The surface of the transcriptional regulator BlaI from Arachnia propionica that this nanobody (VHH) covered was built from helices and neighbouring loops. It offered a cluster of basic side chains, exposed threonines, a glutamate and a few aliphatic residues.

Target sequence: MMARGELERQVMVLLWRAGEPLTVADVQGLLIRDRDLAYTTVMTVLDRLAKKGLARRERRGRAWCYEPTDPQSVVLAREMAGLLRDVPAEVRDEALRLLSESLSLPSPTP

Starting nanobody: QVQLVESGGGLVQVGGSLRLSCVVSGSISSIYFFGWYRQAPGKRREMVADIDDDGDTDYAGSVKGRFTISRDNAKKTSYLQMNNVKPEDTGVYYCRLISSSDYWGQGTQVTVSS

The predicted pose of the binder on its target:
Amino acid sequence: MMARGELERQVMVLLWRAGEPLTVADVQGLLIRDRDLAYTTVMTVLDRLAKKGLARRERRGRAWCYEPTDPQSVVLAREMAGLLRDVPAEVRDEALRLLSESLSLPSPTP
Amino acid sequence: QVQLVESGGGLVQVGGSLRLSCVVSGSISSIYFFGWYRQAPGKRREMVADIDDDGDTDYAGSVKGRFTISRDNAKKTSYLQMNNVKPEDTGVYYCRLISSSDYWGQGTQVTVSS
Repeated sequence: MMARGELERQVMVLLWRAGEPLTVADVQGLLIRDRDLAYTTVMTVLDRLAKKGLARRERRGRAWCYEPTDPQSVVLAREMAGLLRDVPAEVRDEALRLLSESLSLPSPTP
Repeated sequence: QVQLVESGGGLVQVGGSLRLSCVVSGSISSIYFFGWYRQAPGKRREMVADIDDDGDTDYAGSVKGRFTISRDNAKKTSYLQMNNVKPEDTGVYYCRLISSSDYWGQGTQVTVSS
């Protein structure tokens, strides 16, 4: 399941980019440029993401840490599959072809 | 500037019903979260119910099954339907909103009488 609200999506992106579990304070610090949210507000967002199964939390020492339940690629693939679920095969195949064409930019290699 | 205006509070008999409204005015981006909180005299403010922009709700155990939170995004409004009220529901009810910042209303009094 993908987060639908702008704030939850922003937080999920931060969790995915981190590559390691983040504390509430870590997330708060990363949000400061766009949002002036109290610690407890950020904790509310993270706990709701965990309730939805998009993140999971664990105690590390004295702090709760949060990380994504699934890699971003898995979540994106699941969402795309959902968009195509009840679409006729001909329409689906053409949509996928057009998508591949629109995304066929050179691979980022050194 | 953003303002939250609660309404619908007042006196209600035990077992009765009341509907609170929280209307947001001013220039605001998408609203992530509405929450209703209450505070009885001498007690801490406690969560009653909340709803996010996916429509997911949470309720305090003491109100589950009796209260229903909802929101109308077009009207930038949240509602708290309070059914089968009890004396312990008495208190000042506050609306909370989360968007780019965290906002609170001034509160509306609910008094449950027998």

Residues are numbered sequentially along each chain, with no antibody numbering scheme. The nanobody's CDR1 lay against the target's L7, E8, V45 and R48, its aspartate-rich CDR2 faced the target's R48, K51 and K52, and its CDR3 reached the target's R35, D36 and T41. All structures and outcomes here are model-based predictions, untested by experiment. Each trial was built on and compared with the reference, the best design up to that point, and its replacements were kept only if it improved on that design.

## Trial 1: F33K

The binder's F33, in CDR1, rested against the target's R48. Predicted binding after F33K was far worse than that of the reference. The variant could not be placed reliably on the target. A ring can lie along an arginine side chain, whereas lysine probably brought an unwelcome positive charge beside it.

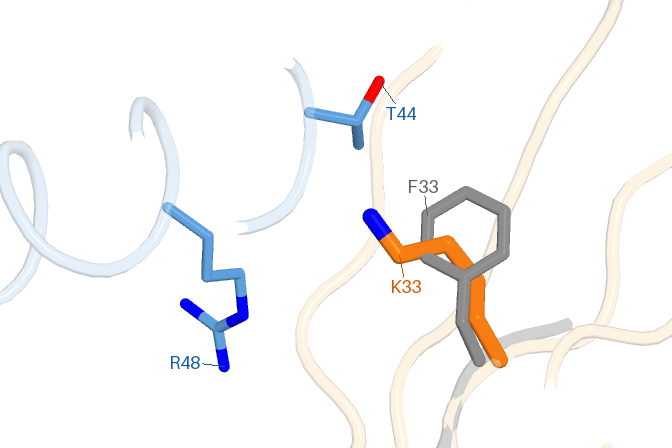
F33K near the target's T44 and R48, with the old side chain gray, the new one orange and target residues blue. In every panel, a dashed line is a polar contact in that particular model; a bond that most other predictions lack is treated as absent in the text.

## Trial 2: D102Y

In CDR3, the binder's D102 formed a hydrogen bond with the target's T41. The D102Y variant was modelled as a much weaker binder than the reference. No dependable pose emerged. The loss of the carboxylate, the bulk of the ring, or both may have been responsible.

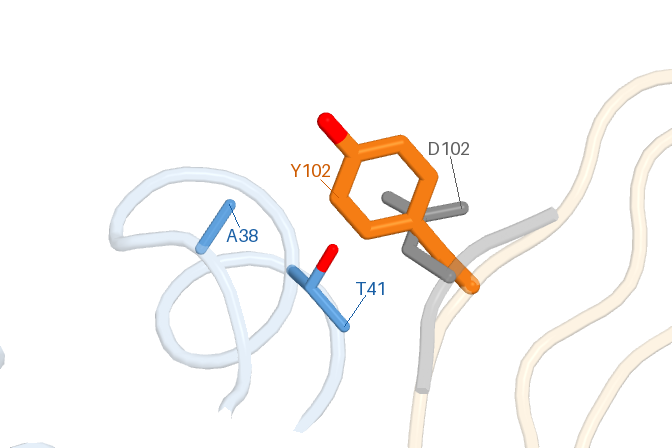
D102Y beside the target's A38 and T41.

## Trial 3: F33W

This replacement enlarged the binder's ring that lay against the target's R48. When F33W was applied, contact with the target was expected to weaken. The variant's position was uncertain. Tryptophan often stacks well on arginine, so the result suggested limited room at this site.

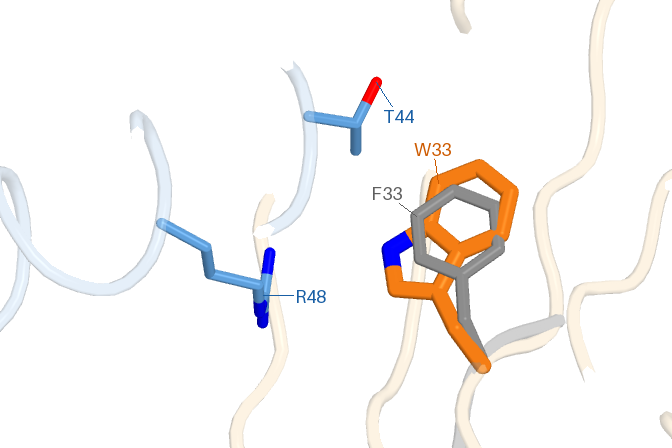
F33W with the target's T44 and R48.

## Trial 4: Y32R/D54R/D58S

The binder's Y32, in CDR1, packed against the target's L7, E8 and V45 and hydrogen-bonded to E8. In CDR2, D54 touched the target's R4, lay near E8 and formed a salt bridge with K52, while D58 paired with the target's K51. Carrying Y32R/D54R/D58S, the nanobody was predicted to be a far weaker binder than the reference. It had no reliable pose. Adding arginines and removing acids probably suited the basic surface poorly, although no single replacement could be blamed.

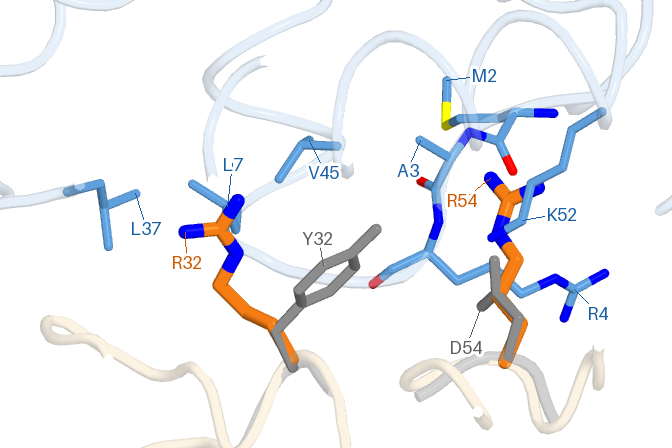
Y32R/D54R laid onto the reference pose, among target residues including R4, L7, V45 and K52.

## Trial 5: D52M/D53Y/S100R

The binder's D52 formed salt bridges with the target's R48 and K52, and both it and D53 lay near the like-charged target E8. The backbone of the binder's S100, in CDR3, hydrogen-bonded to that of the target's D36. In simulations of the complex, the D52M/D53Y/S100R variant was predicted to bind far less favorably than the reference. Its placement was unresolved. Losing the salt bridges may have outweighed any relief of repulsion, but the effects were not separated.

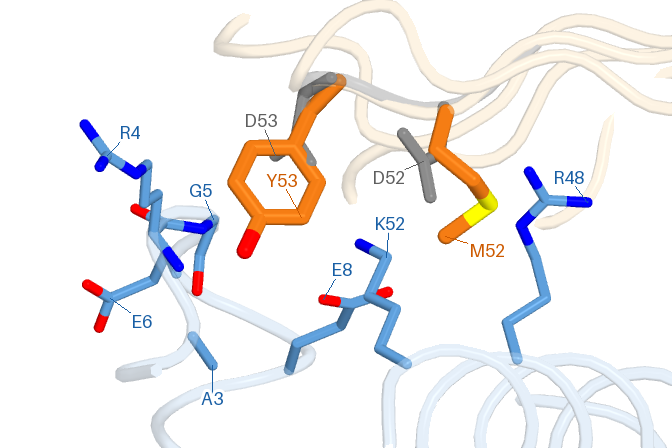
D52M/D53Y laid onto the reference pose, near target residues including R4, E8, R48 and K52.

## Trial 6: D53N

D53N neutralized a binder aspartate that sat close to the target's E8. The predicted outcome for binding was a decline. N53 only grazed the target's R4, G5 and E6. Elsewhere, the binder's D54 gained a salt bridge with the target's R4, and its D102 packed against the target's T41. These apparently helpful changes did not explain the result.

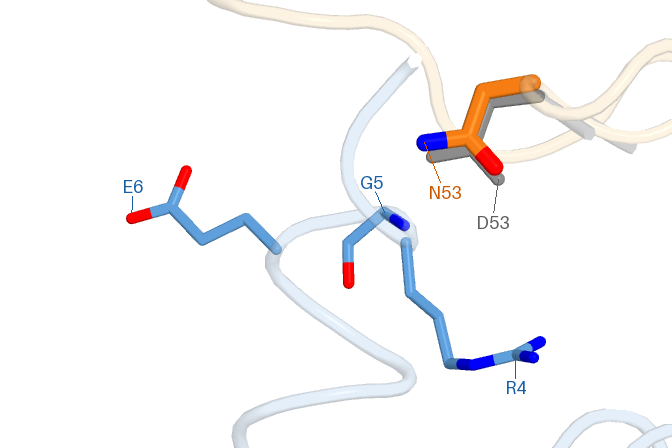
D53N next to the target's R4, G5 and E6.

## Trial 7: I98M

The binder's I98, in CDR3, packed against the target's T41. Computed binding after I98M was worse than that of the reference. The model gave no trustworthy pose. Methionine is also nonpolar, but its longer, unbranched and more flexible chain may have fitted the threonine less snugly.

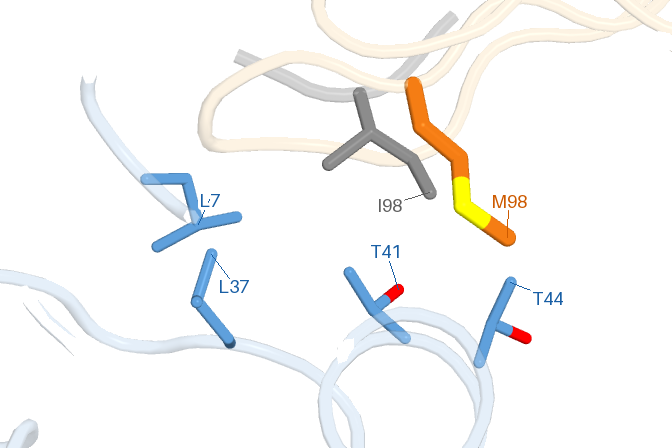
I98M amid the target's L7, L37, T41 and T44.

## Trial 8: D52K

D52K reversed the charge of a binder residue that lay near the target's E8 and bridged to its R48 and K52. The variant was predicted to be a much weaker binder than the reference. It could not be positioned with confidence. Any attraction to E8 was probably outweighed by lost salt bridges and repulsion from the basic pair.

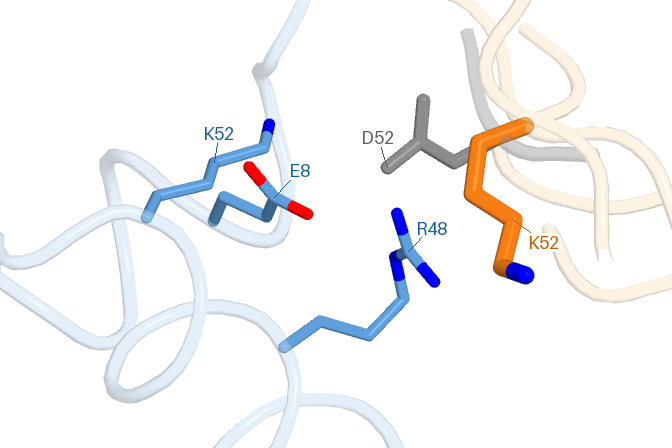
D52K with the target's E8, R48 and K52.

## Trial 9: D56R

The binder's D56, in CDR2, made a backbone hydrogen bond to the target's R48 and rested against its K52. With D56R applied, the modelled interaction weakened. No clear pose was found. Arginine could in principle keep the backbone bond, so its charge or length among the target's basic residues was the likelier problem.

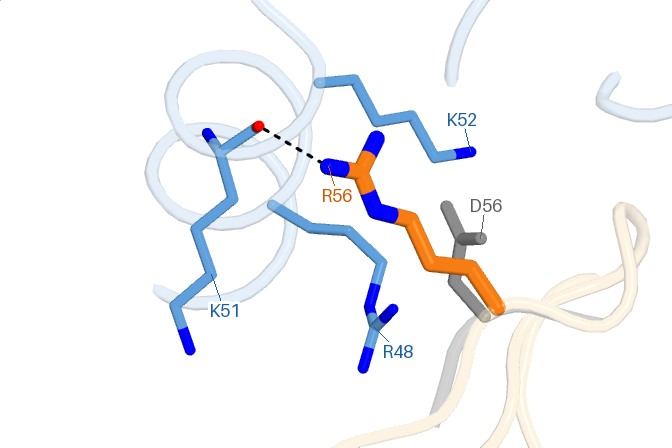
D56R facing the target's R48, K51 and K52.

## Trial 10: F33L

F33L exchanged the binder's ring against the target's R48 for a branched aliphatic side chain. Carrying it, the nanobody was expected to be a stronger binder than the reference. L33 still packed against R48, so an aromatic ring was not required. Considered alongside lysine and tryptophan, leucine suggested that this site preferred a compact, uncharged side chain. The variant became the reference.

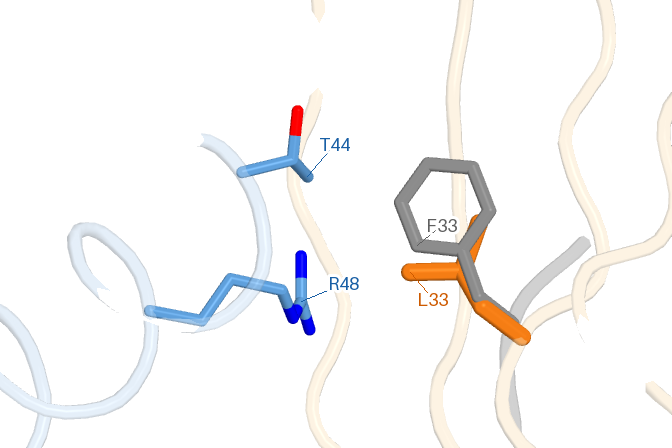
F33L beside the target's T44 and R48.

## Trial 11: S30W/D54T/D56N

In the reference, the binder's S30, in CDR1, hydrogen-bonded to the target's E6. Its D54 lay near the target's E8 and paired with K52, and its D56 contacted the target's R48 and K52. In simulations, the S30W/D54T/D56N variant was predicted to bind more favorably than the reference.

W30 packed against the target's L7 and L37, while T54 only brushed the target. N56 kept the contacts of the aspartate and added a hydrogen bond to R48. The binder's Y32 exchanged packing on the target's L7 for R48, its D53 bonded to the backbone of the target's G5, and its I98 reached the target's T44. The binder's R96 and S99 lost their hydrogen bonds to the target's T41 and R35, respectively.

Covering the leucines, easing repulsion near E8 and the extra bond to R48 could each have helped, but none was isolated. All three replacements were carried into the new reference.

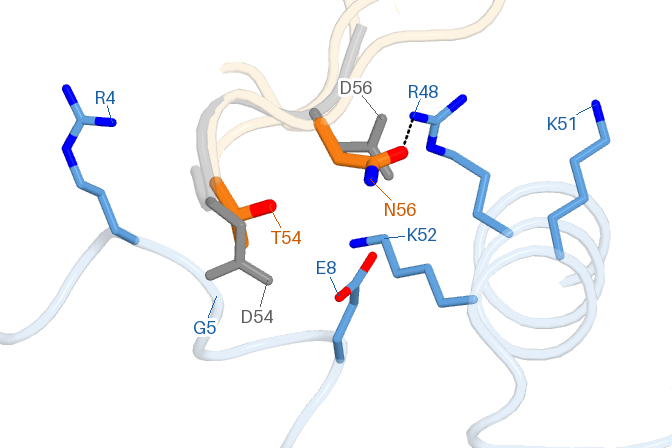
D54T/D56N with target residues including E8, R48, K51 and K52.

## Trial 12: D50V

D50V removed a CDR2 carboxylate that formed a salt bridge with the target's R48. The computed outcome for binding was a large decline. The variant lacked a dependable pose. Valine can neither balance a charge nor hydrogen-bond through its side chain, which suggested that the salt bridge was an important anchor.

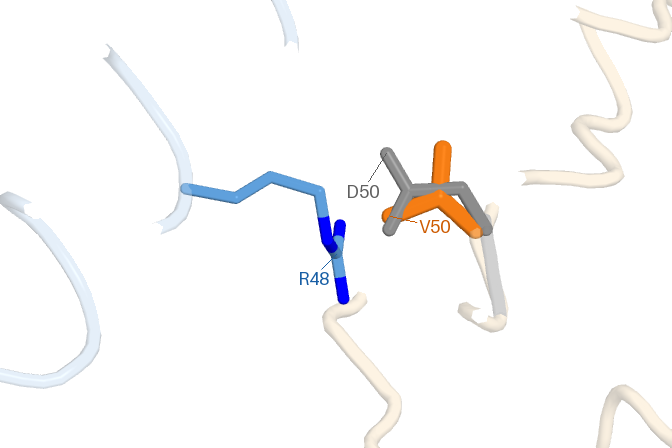
D50V laid onto the reference pose, by the target's R48.

## Trial 13: S100I

By this stage, the binder's S100 made its backbone hydrogen bond with the backbone of the target's A38. Predicted binding after S100I was far worse than that of the reference. The placement of the variant was doubtful. A bulky, β-branched side chain may have hindered the close approach that backbone pairing requires.

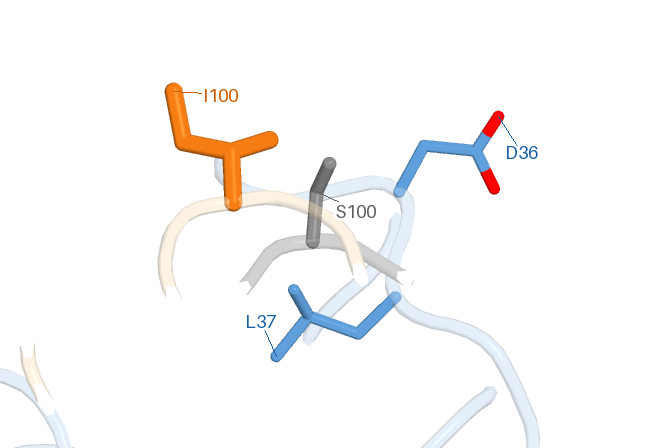
S100I near the target's D36 and L37.

## Trial 14: D102Y

D102Y was tried on the updated reference, in which the binder's D102 only skimmed the target's T40 and T41. The variant was modelled as a far weaker binder than the reference. As in trial 2, no reliable pose appeared. With no steady hydrogen bond left to lose, the ring's bulk or the missing charge seemed the more probable cause.

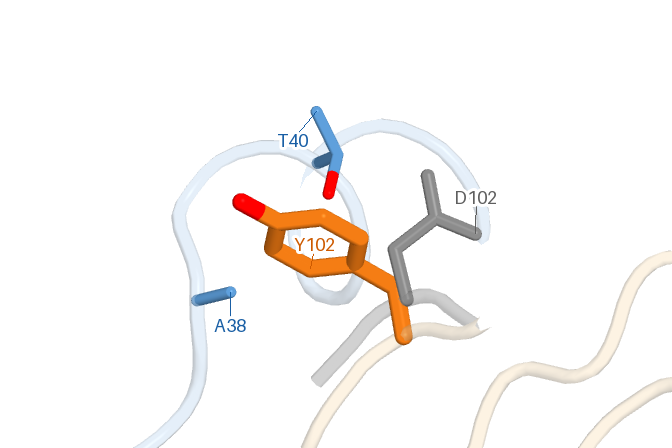
D102Y laid onto the reference pose, near the target's A38 and T40.

## Trial 15: D52N/S100V/S101L

The binder's D52 still bridged to the target's R48 and K52, its S100 paired with the backbone of the target's A38, and its S101 lightly touched the target's A38 and T41. When D52N/S100V/S101L was applied, contact with the target was expected to weaken greatly. The pose was undetermined. Neutralizing position 52 and crowding CDR3 were both plausible causes, consistent with trials 8 and 13.

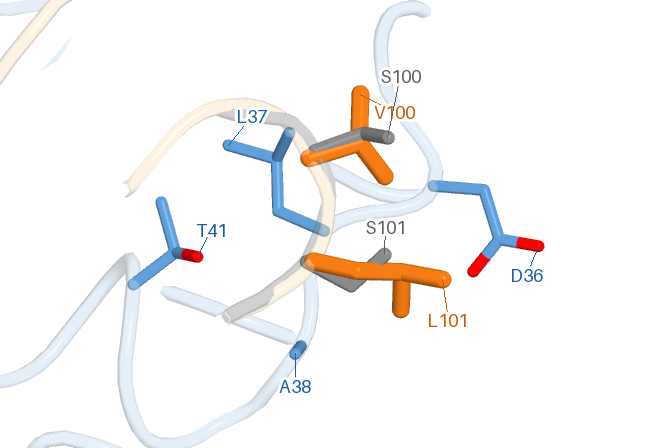
S100V/S101L laid onto the reference pose, with the target's D36, L37, A38 and T41.

## Trial 16: R96P/S99G/S100D

In CDR3, the binder's R96 had no persistent target contact, while S99 and S100 bonded through their backbones to the target's T41 and A38, respectively. Carrying R96P/S99G/S100D, the nanobody was predicted to be a much weaker binder than the reference. P96 likewise stayed off the target, and G99 kept its bond. D100, however, merely grazed A38, and the binder's W30 lost contact with the target's L37. Together the replacements may have reshaped the loop and undone its backbone pairing.

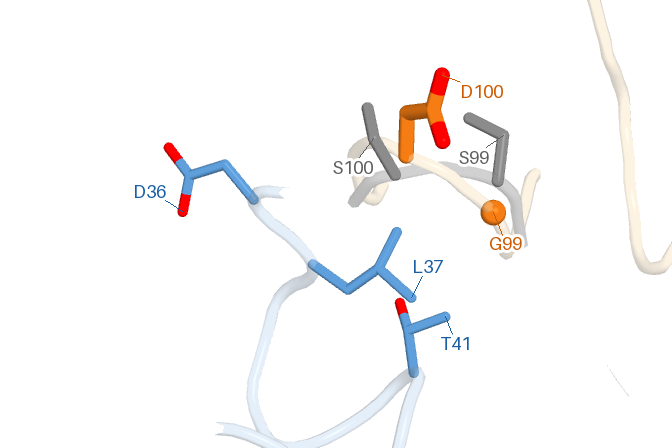
S99G/S100D beside the target's D36, L37 and T41.

## Trial 17: D50N/D53N/S100G

The binder's D50 paired with the target's R48, and its D53 and S100 hydrogen-bonded to the backbone of the target's G5 and A38, respectively. In simulations, the D50N/D53N/S100G variant was computed to bind far less favorably than the reference. No convincing pose resulted. Lost charge in CDR2 and a more flexible CDR3 may both have contributed, and their shares were unknown.

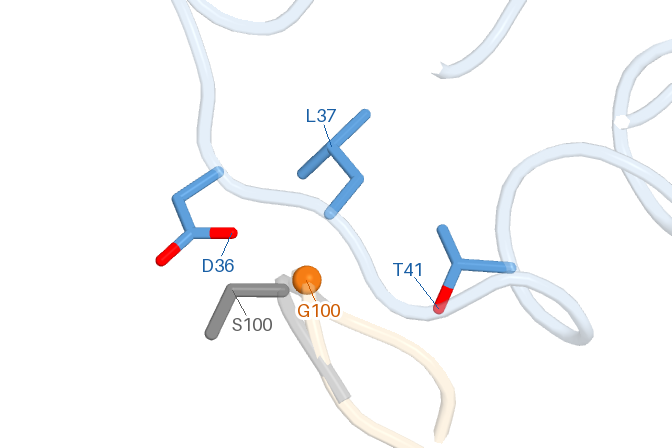
S100G laid onto the reference pose, near the target's D36, L37 and T41.

## Trial 18: I98L

I98L moved the branch point of a binder side chain that packed against the target's T41 and T44. The predicted outcome for binding was essentially no change. L98 touched the same threonines. Given the result with methionine, the site appeared to prefer a branched aliphatic residue, with either isomer serving. The reference kept I98.

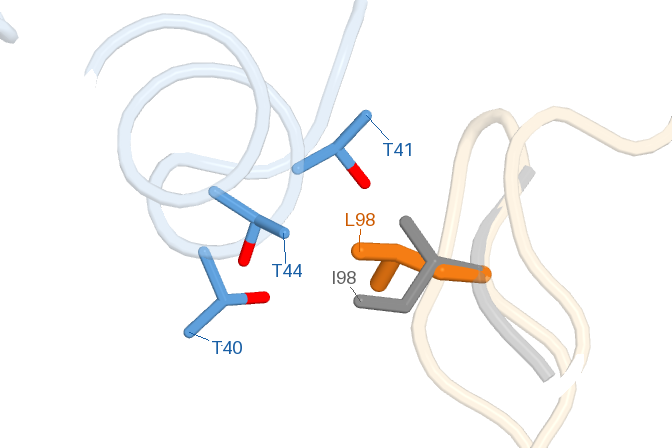
I98L against the target's T40, T41 and T44.

## Trial 19: D102E

D102E lengthened the binder's acidic side chain that lay at the edge of contact with the target's T40 and T41. Computed binding after D102E was better than that of the reference. E102 packed against T40. The extra methylene probably supplied reach while preserving the charge and slender shape that tyrosine lacked. The replacement was kept.

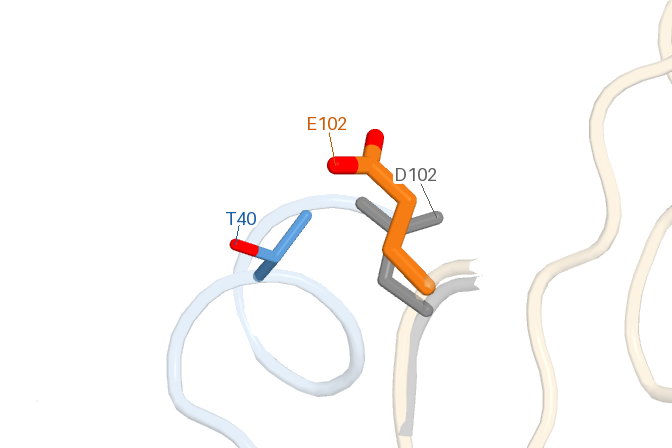
D102E beside the target's T40.

## The resulting design

The best design overall carried S30W/F33L/D54T/D56N/D102E. It was predicted to bind far better than the starting nanobody, with a confidently modelled interface.

Final nanobody: QVQLVESGGGLVQVGGSLRLSCVVSGSISWIYLFGWYRQAPGKRREMVADIDDTGNTDYAGSVKGRFTISRDNAKKTSYLQMNNVKPEDTGVYYCRLISSSEYWGQGTQVTVSS

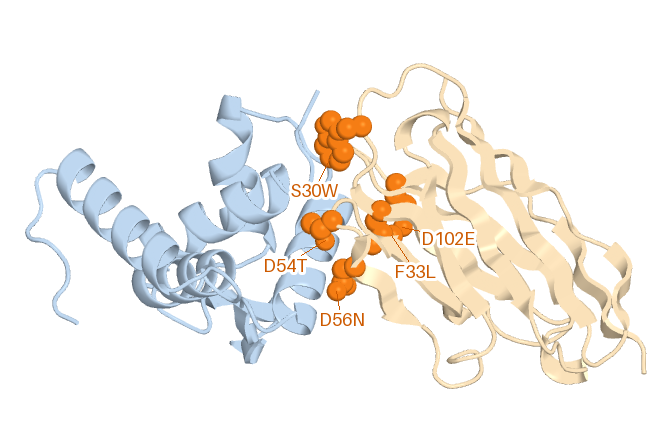
The final complex, with the target pale blue, the binder pale orange and side chains that differ from the start as orange spheres.

The predictions favored a binder organized around the target's R48, with aspartates at binder positions 50 and 52 forming salt bridges and a compact leucine at 33 packed alongside. Aspartate was also preferred to asparagine at 53, despite the nearby target E8. Neutral polar residues were accommodated at 54 and 56, where T54 bonded to the target's K52 and N56 to its R48 and K51. The binder's W30 covered the target's M2, L7 and L37, and its Y32 bonded to the target's E8 while packing on T44, V45 and R48. The individual value of positions 30, 32, 54 and 56 remained uncertain.

In CDR3, the predictions favored isoleucine or leucine at 98 against the target's T41, serine at 100 with its backbone paired to the target's A38, and glutamate at 102 reaching the target's T40. They disfavored positive charges facing the basic cluster, removal of the acids at 50 and 52, methionine at 98, and bulkier side chains such as tryptophan at 33, isoleucine at 100 and tyrosine at 102.